An antibody Fv against a Nitrososphaerota Holliday junction resolvase

A loop tryptophan near the C-terminus marks this site on the Holliday junction resolvase from Nitrososphaerota, with arginine-bearing loops and a helix close by. All structures and binding effects here are computed, not measured, and may be mistaken.

Target: MSYKRGRRLEYEVRDLFASRGWLVVRAAGSKPVDLVCIKGGQAVLVECKYNDRPSHEELEKLSEVSRVSGAKVLLAVRPKYGRLRILDPWTREEYALL

Starting Fv: VH: EVQLVQSGPELKKPGASVKVSCKASGYTYKFDYINWVRQAPGQGLEWMGWILIFNGATTYADDFKGRFVFSLDTSVSTAYLQISSLKAEDTAVYYCERHYYTSNWGQGTLVTVSS VL: DIQVTQSPSSLSASVGDRVTITCITSTDVLNYLNWYQQKPGKVPKLLISGASSLQPGVPSRFSGSGSGTDFTLTISSLQPEDVATYYCLQDWQAPWTFGQGTKVEIK

Predicted structure:
């Protein structure tokens, strides 16, 4: 059940980034993250989360991905009853997708 | 279980500086926030801000921007709170707290600022 | 900044009473609302994370409910050892915000 919703969320996020001119790669097995987005020589790594807060393991993964890649890491959150939000994983401030 | 041990109580004059330490056992490069929380005598808990263990990034509540500085020394698994230009109203217990994975509190450090 | 309003500021109840404490946030914080207990002279202790998840070792008479902006901590049957000040914390967006606290006493 949550697998289908997580997959739909990944496609929604992919389409959002693509609509803003990003090249989007969905990572096999969601490793290291769900999406790799590339525009103008910059990479943004996006993890998608449906209707829950990230687990300890997910935040550990994102911190390591951030440290190793040096790229911007984002969290795409869709609550059960609410809008898709693209956030900084640590502050939860909204990221302006330009 | 993670243990946080803070430095001992401090008695300071106005205008001085203080550096409170918070040493963690079992510290790694895994994700956590280190929160700093103030509690003035007889008052409630006041979130001061956090520092991220994995990259040292900080966030401060508005009332704590300026004289309050968080830092890390990962080589000794220790977080620090430095308060400069101490004022009498800085008299409080200062807690560190490892947040998100679990909630582990240091024992608190009383800082007393008096003439 | 997200404002958190906790009520009541204090209450006095008898052993066995049901006690309810509320926190209301100025904006939607999803389930990012935690409850802490601070007994006199002690460090704070997390009781409930994520609005409703009871921490290991916390008595089952404690429960949390709510999401979005309205949150409740309930003690189903107050015990003498529950004399403490209770705080909520929103940890959705920085700056994170504690409620003002609710001092619980026994009549």
């Amino acid at each position: 059940m949550s697998y289908k919703r997580g997959r739909r969320l990944e496609y929604e996020v992919r389409d959002l980034f693509a609509s803003r001119g990003w090249l989007v790669v969905r990572a096999a097995g969601s490793k290291p993250v769900d999406l790799v987005c590339i525009k103008g020589g910059q990479a943004v790594l996006v993890e998608c989360k449906y209707n829950d807060r990230p687990s300890h393991e997910e935040l550990e993964k994102l911190s390591e991905v951030s440290r190793v890649s040096g790229a911007k890491v984002l969290l795409a959150v869709r609550p059960k009853y609410g809008r898709l939000r693209i956030l900084d994983p640590w502050t939860r401030e909204e990221y302006a997708l330009l | 279980e993670v243990q946080l041990v803070q430095s001992g109580p401090e008695l300071k004059k106005p205008g001085a500086s203080v550096k409170v330490s918070c040493k963690a056992s079992g510290y790694t490069y895994k994700f956590d926030y280190i929160n700093w929380v103030r509690q003035a005598p007889g008052q409630g808990l006041e979130w001061m801000g956090w520092i991220l263990i994995f990259n040292g990034a900080t966030t401060y509540a508005d009332d704590f921007k300026g004289r309050f500085v968080f830092s890390l020394d990962t080589s000794v698994s220790t977080a620090y709170l430095q308060i400069s230009s101490l004022k009498a109203e800085d008299t409080a217990v200062y807690y560190c707290e490892r947040h998100y994975y679990t909630s582990n509190w240091g024992q608190g450090t009383l800082v007393t600022v008096s003439s | 900044d997200i404002q958190v309003t906790q009520s009541p500021s204090s209450l006095s109840a008898s052993v066995g009473d049901r006690v309810t404490i509320t926190c209301i946030t100025s904006t939607d914080v999803l389930n990012y609302l935690n409850w802490y207990q601070q007994k006199p002279g002690k460090v704070p202790k997390l009781l409930i994370s994520g609005a409703s998840s009871l921490q290991p070792g916390v008595p089952s008479r404690f429960s949390g409910s709510g999401s979005g902006t309205d949150f409740t901590l309930t003690i189903s049957s107050l015990q003498p050892e529950d004399v403490a000040t209770y705080y909520c914390l929103q940890d959705w967006q920085a700056p994170w915000t504690f409620g003002q606290g609710t001092k619980v006493e026994i009549k």

Numbering runs sequentially along each chain. The heavy chain initially covers target W90 and the helix from H56 to S63, while the light chain meets target R53, P79 and R92. Each mutant is built on and compared with the baseline, the best design up to that point.

1. Heavy-chain F31Y adds a hydroxyl to a ring lying against target L59, E60, S63 and W90. When it is applied, predicted binding weakens sharply. No reliable docking emerges, perhaps because the longer side chain does not fit between helix and tryptophan.

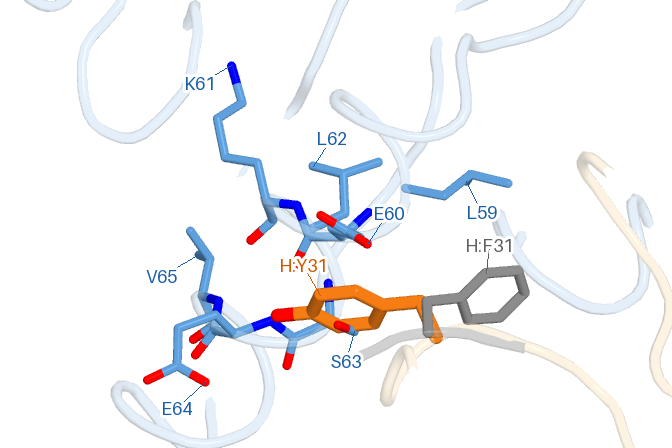
Heavy-chain F31Y overlaid on the baseline pose near target L59, E60 and S63, with the old side chain gray, the new one orange and the target blue. In every panel, a dashed line is a polar contact in that particular model; the text goes by what most predictions agree on, which may be fewer bonds.

2. Light-chain W92E replaces an indole that rests on target L87 and R92, at a position whose backbone also hydrogen-bonds to that arginine. The change greatly decreases predicted affinity, leaving no trustworthy complex. An acid might seem suited to arginine, but this spot apparently needs a broad nonpolar surface.

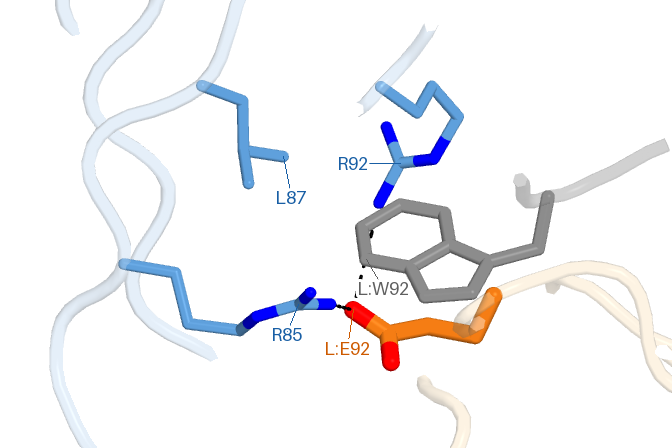
Light-chain W92E beside target R85, L87 and R92.

3. Heavy-chain F31H + Y101V alters the phenylalanine between the target helix and W90, and a tyrosine leaning on target H56. The modelled grip tightens, and this becomes the baseline. H31 keeps the W90 contact and hydrogen-bonds to target S63, while V101 still meets H56. The Fv settles differently: light-chain L30 reaches target N51 and light-chain Q93 bonds to target R85, while heavy-chain Y33, L52 and F54 lose some packing. A compact polar ring plausibly suits the serine, though either mutation could be responsible.

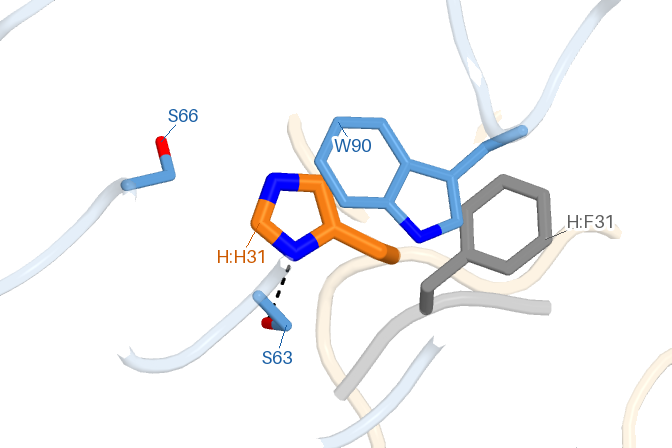
Heavy-chain F31H near target S63, S66 and W90, with the old binder overlaid on the new pose.

4. Light-chain N31H + Y32E changes an asparagine that hydrogen-bonds to target D52 and the R53 backbone, and a tyrosine lying against target R53 and R92. The computed verdict is much reduced binding, with no dependable pose. Losing the ring against the arginines may be costly, as may placing an acid near D52, but the two mutations are not separated.

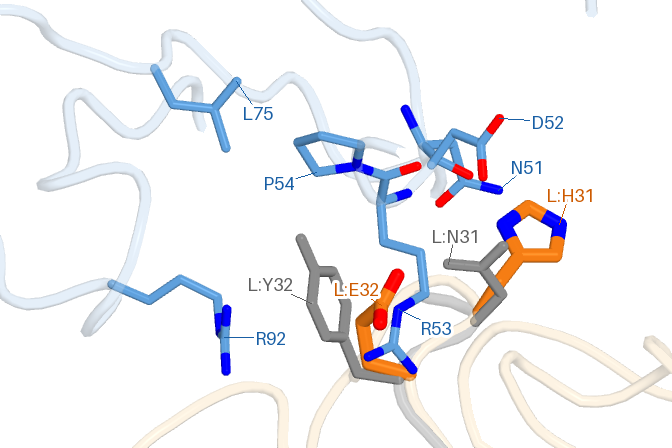
Light-chain N31H + Y32E overlaid on the baseline pose near target D52, R53 and R92.

5. Heavy-chain Y29F + light-chain L30K affects a tyrosine touching target E60 and a leucine touching target N51 and P79. Next to the baseline, this mutant is predicted to bind far worse. Its placement is uncertain. Lysine near target R78 and K80 could be unfavorable, although the lost hydroxyl may also matter.

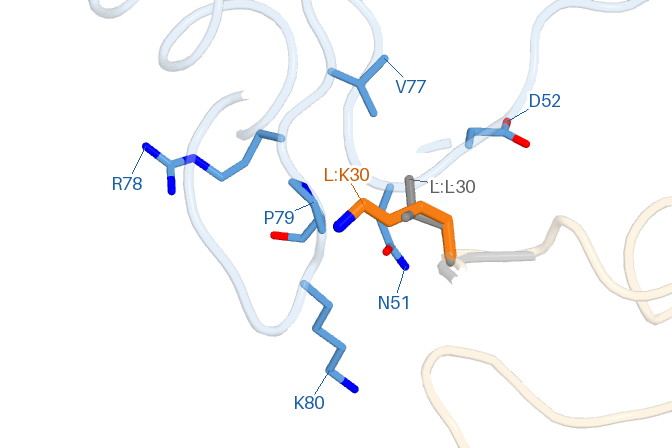
Light-chain L30K overlaid on the baseline pose near target N51, P79 and K80.

6. Heavy-chain H31F + Y33R removes the histidine bonded to target S63 and the tyrosine bonded to the backbone of target W90. Predicted affinity sinks far below the baseline, and no convincing complex forms. Since the starting design accommodates F31, I suspect the arginine, which brings positive charge toward target R92.

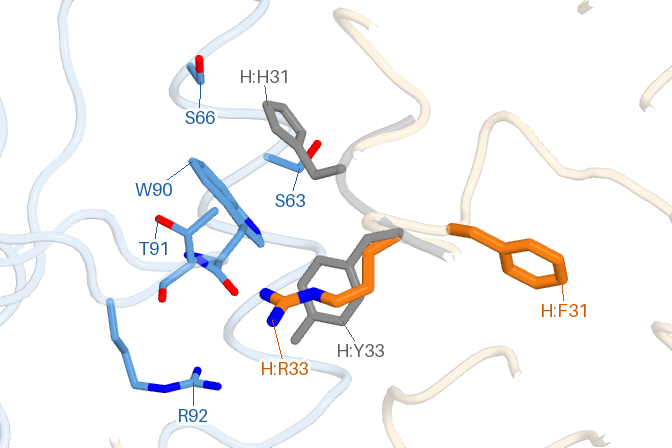
Heavy-chain H31F + Y33R overlaid on the baseline pose near target S63, W90 and R92.

7. Light-chain L30Y + Y32H exchanges the leucine at target N51 and P79 and the tyrosine at target R53 and R92. With both applied, binding is expected to weaken greatly. The docking is unreliable. Tyrosine may crowd the proline, or histidine may cover the arginines too poorly.

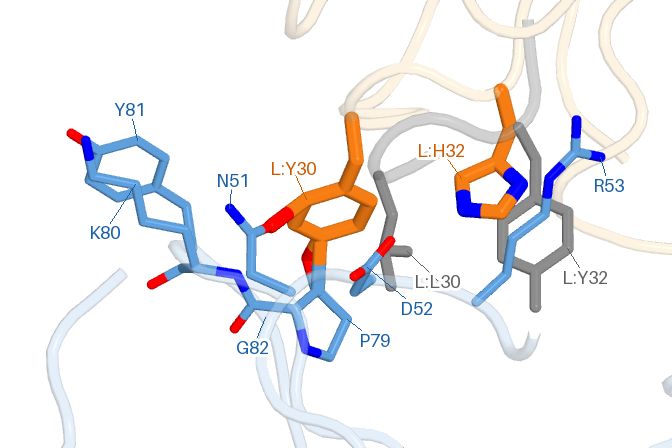
Light-chain L30Y + Y32H near target N51, R53 and P79.

8. Heavy-chain Y29S trims away the ring touching target E60. The change increases predicted affinity and is carried forward. S29 hydrogen-bonds to target S63, as does heavy-chain Y100. This single mutation suggests that a small polar group suits the helix face better than a bulky ring.

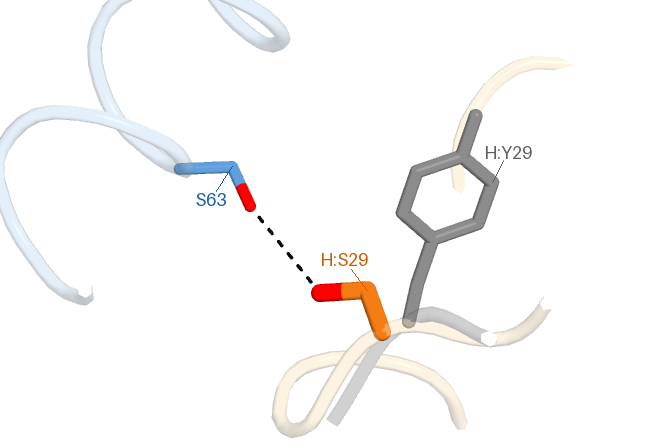
Heavy-chain Y29S beside target S63, with the old binder overlaid on the new pose.

9. Light-chain L30T + N31D replaces the leucine against target N51 and P79 and the asparagine bonded to target D52. The modelled grip loosens considerably. The Fv docks in another arrangement, with T30 making no lasting contact and D31 forming salt bridges to target R85 and R92. Those bridges evidently do not compensate for leaving the original loop contacts, and repulsion from D52 may encourage the move.

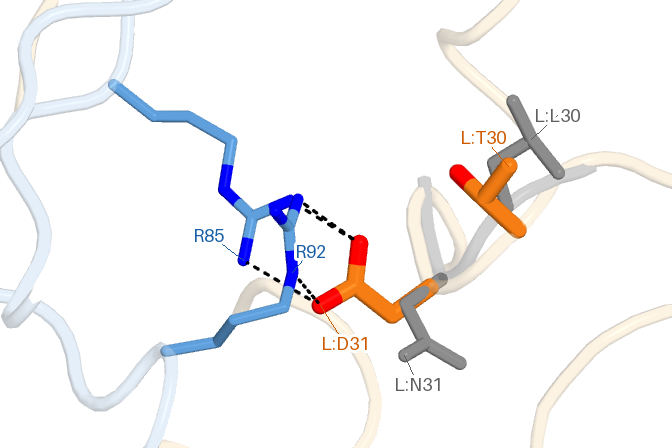
Light-chain L30T + N31D near target R85 and R92, with the old binder overlaid on the new pose.

10. Heavy-chain Y33F + light-chain L30I removes the hydroxyl bonded to the target W90 backbone and reshapes the leucine at target N51 and P79. The computed verdict is improved binding, and both mutations join the baseline. F33 only grazes target W90 and T91, while I30 keeps the leucine's partners and adds target D52. A closer fit by isoleucine is a plausible but unisolated cause, and the lost hydrogen bond appears dispensable.

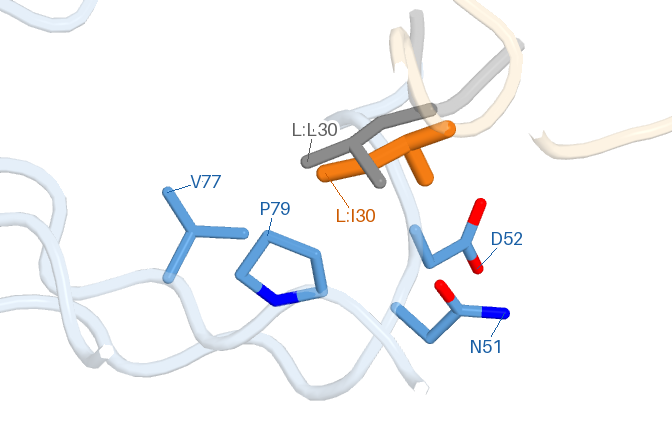
Light-chain L30I among target N51, D52, V77 and P79.

11. Heavy-chain V101Y + light-chain Q93L changes a valine whose backbone bonds to target H56 and a glutamine bonded to target R85 and the R92 backbone. The mutant is predicted to bind about as well as the baseline, which stays. Y101 rests against H56 and L93 against R85. Packing may substitute for the hydrogen bonds, or opposing effects may cancel.

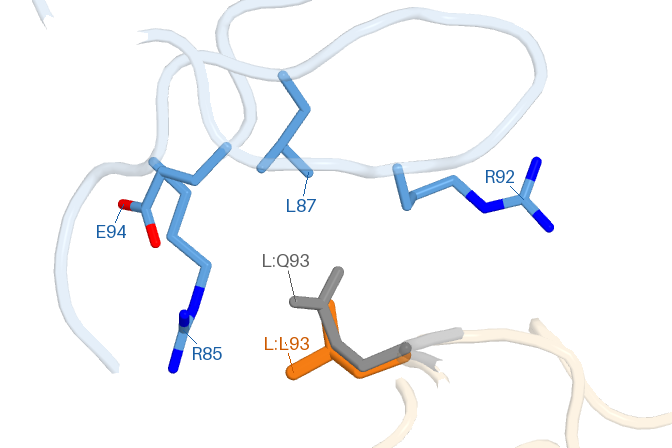
Light-chain Q93L near target R85, L87 and R92.

12. Heavy-chain V101M + light-chain L33M replaces that same valine and a leucine that just brushes target R53. Affinity probably stays level, and neither mutation is kept. M101 lies against target H56 and E60, while M33 has no persistent contact. Heavy-chain position 101 seems to accept quite different shapes.

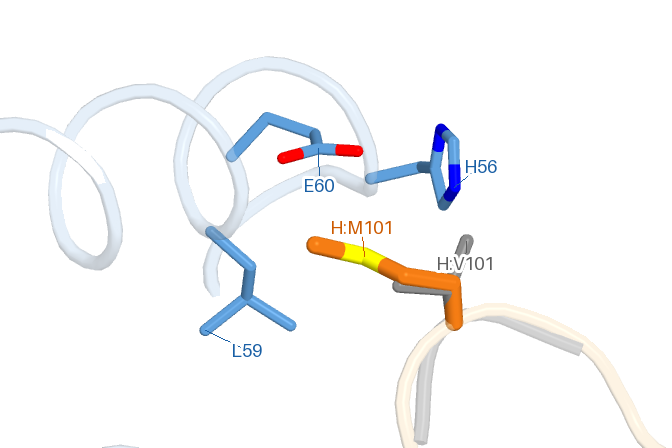
Heavy-chain V101M beside target H56, L59 and E60.

13. Heavy-chain L52S + light-chain N31H changes a leucine grazing target T91 and the asparagine bonded to target D52 and the R53 backbone. With these applied, binding should weaken. S52 makes no sustained contact, and H31 keeps the D52 bond but loses the backbone one. Light-chain D91 also loses its salt bridge to target R53, and light-chain Q93 its bond to target R85. New contacts from heavy-chain T59 to target E93, and from light-chain W92 to target P79 and R85, apparently cannot offset the disturbance around R53.

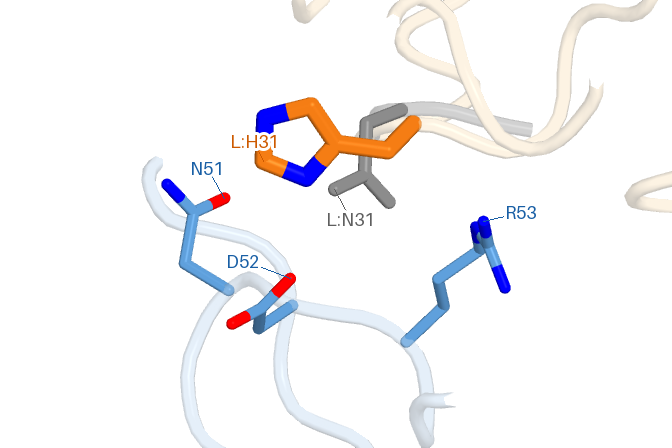
Light-chain N31H beside target N51, D52 and R53.

14. Light-chain I30Q + D91Y replaces the isoleucine on target N51, D52 and P79, and the aspartate that forms salt bridges with target R53 and R92. The pair greatly decreases predicted affinity, leaving no credible docking. Removing the arginines' counter-charge is the likeliest cause, though glutamine also sacrifices a nonpolar contact.

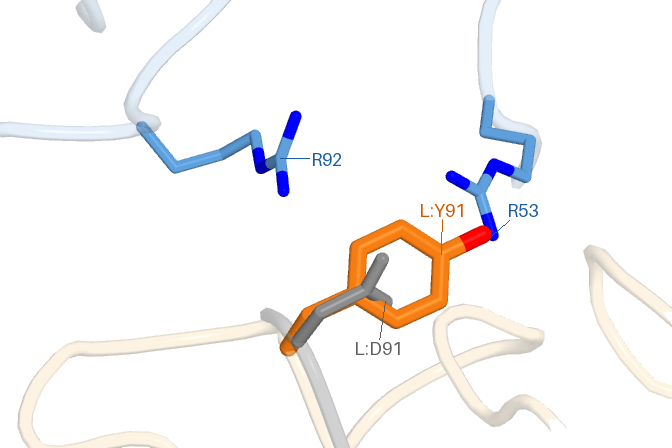
Light-chain D91Y overlaid on the baseline pose near target R53 and R92.

15. Heavy-chain Y100G + light-chain S49I removes a ring resting on target W90 and enlarges a framework serine that skims target H56. The modelled grip tightens, and both are kept. G100 has no stable contact, and I49 only brushes target R53. Light-chain Y32 now lies against target D52 and bonds to its backbone, while light-chain Q93 loses its bond to target R85. The mutated residues' own contacts do not explain the gain; less bulk may let the light chain seat better.

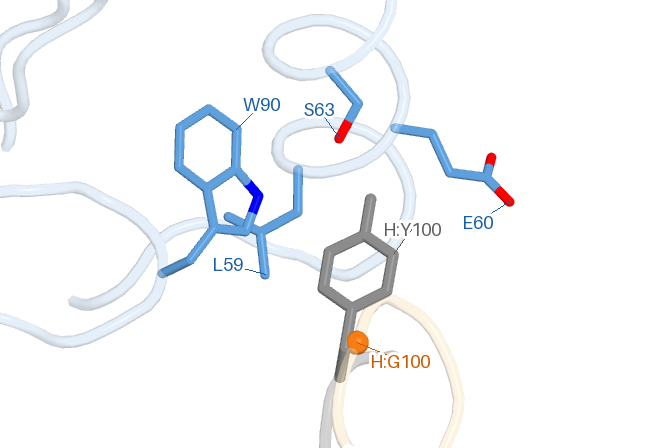
Heavy-chain Y100G near target L59, E60, S63 and W90.

This last mutant is the best design, carrying heavy-chain Y29S + F31H + Y33F + Y100G + Y101V and light-chain L30I + S49I. It is predicted to bind far better than the start, with a confidently modelled interface.

Final Fv: VH: EVQLVQSGPELKKPGASVKVSCKASGYTSKHDFINWVRQAPGQGLEWMGWILIFNGATTYADDFKGRFVFSLDTSVSTAYLQISSLKAEDTAVYYCERHGVTSNWGQGTLVTVSS VL: DIQVTQSPSSLSASVGDRVTITCITSTDVINYLNWYQQKPGKVPKLLIIGASSLQPGVPSRFSGSGSGTDFTLTISSLQPEDVATYYCLQDWQAPWTFGQGTKVEIK

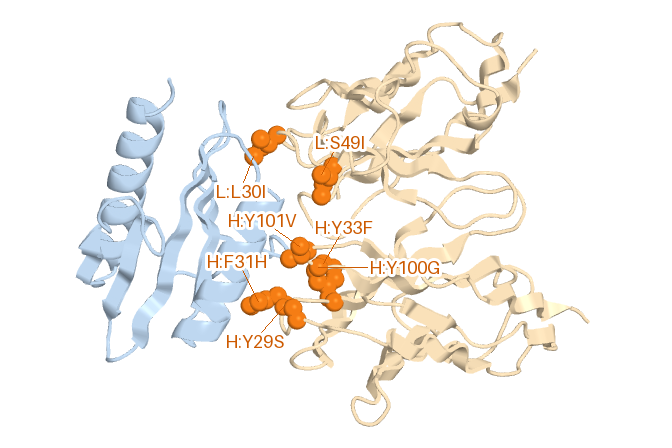
The final complex, with the target pale blue, the binder pale orange and side chains that differ from the start as orange spheres.

The predictions favor a light chain that surrounds target R53 and R92 with an acid at position 91 and aromatics at 32 and 92, helped by N34 bonding to R53. Along the target's N51–R53 loop and P79, they favor a branched hydrophobe at light-chain 30 and asparagine at 31. In the heavy chain, they favor a small polar residue at 29, histidine at 31 against target S63, S66 and W90, and aromatics at 33 and 50 over target W90, T91 and E93. Heavy-chain 101 is permissive, and 100 needs no side chain in the final setting.

The clearest things to avoid are tyrosine at heavy-chain 31 and glutamate at light-chain 92. Evidence from paired mutations also argues against arginine at heavy-chain 33, polar or bulky residues at light-chain 30, acids at light-chain 31 or 32, and losing the acid at light-chain 91.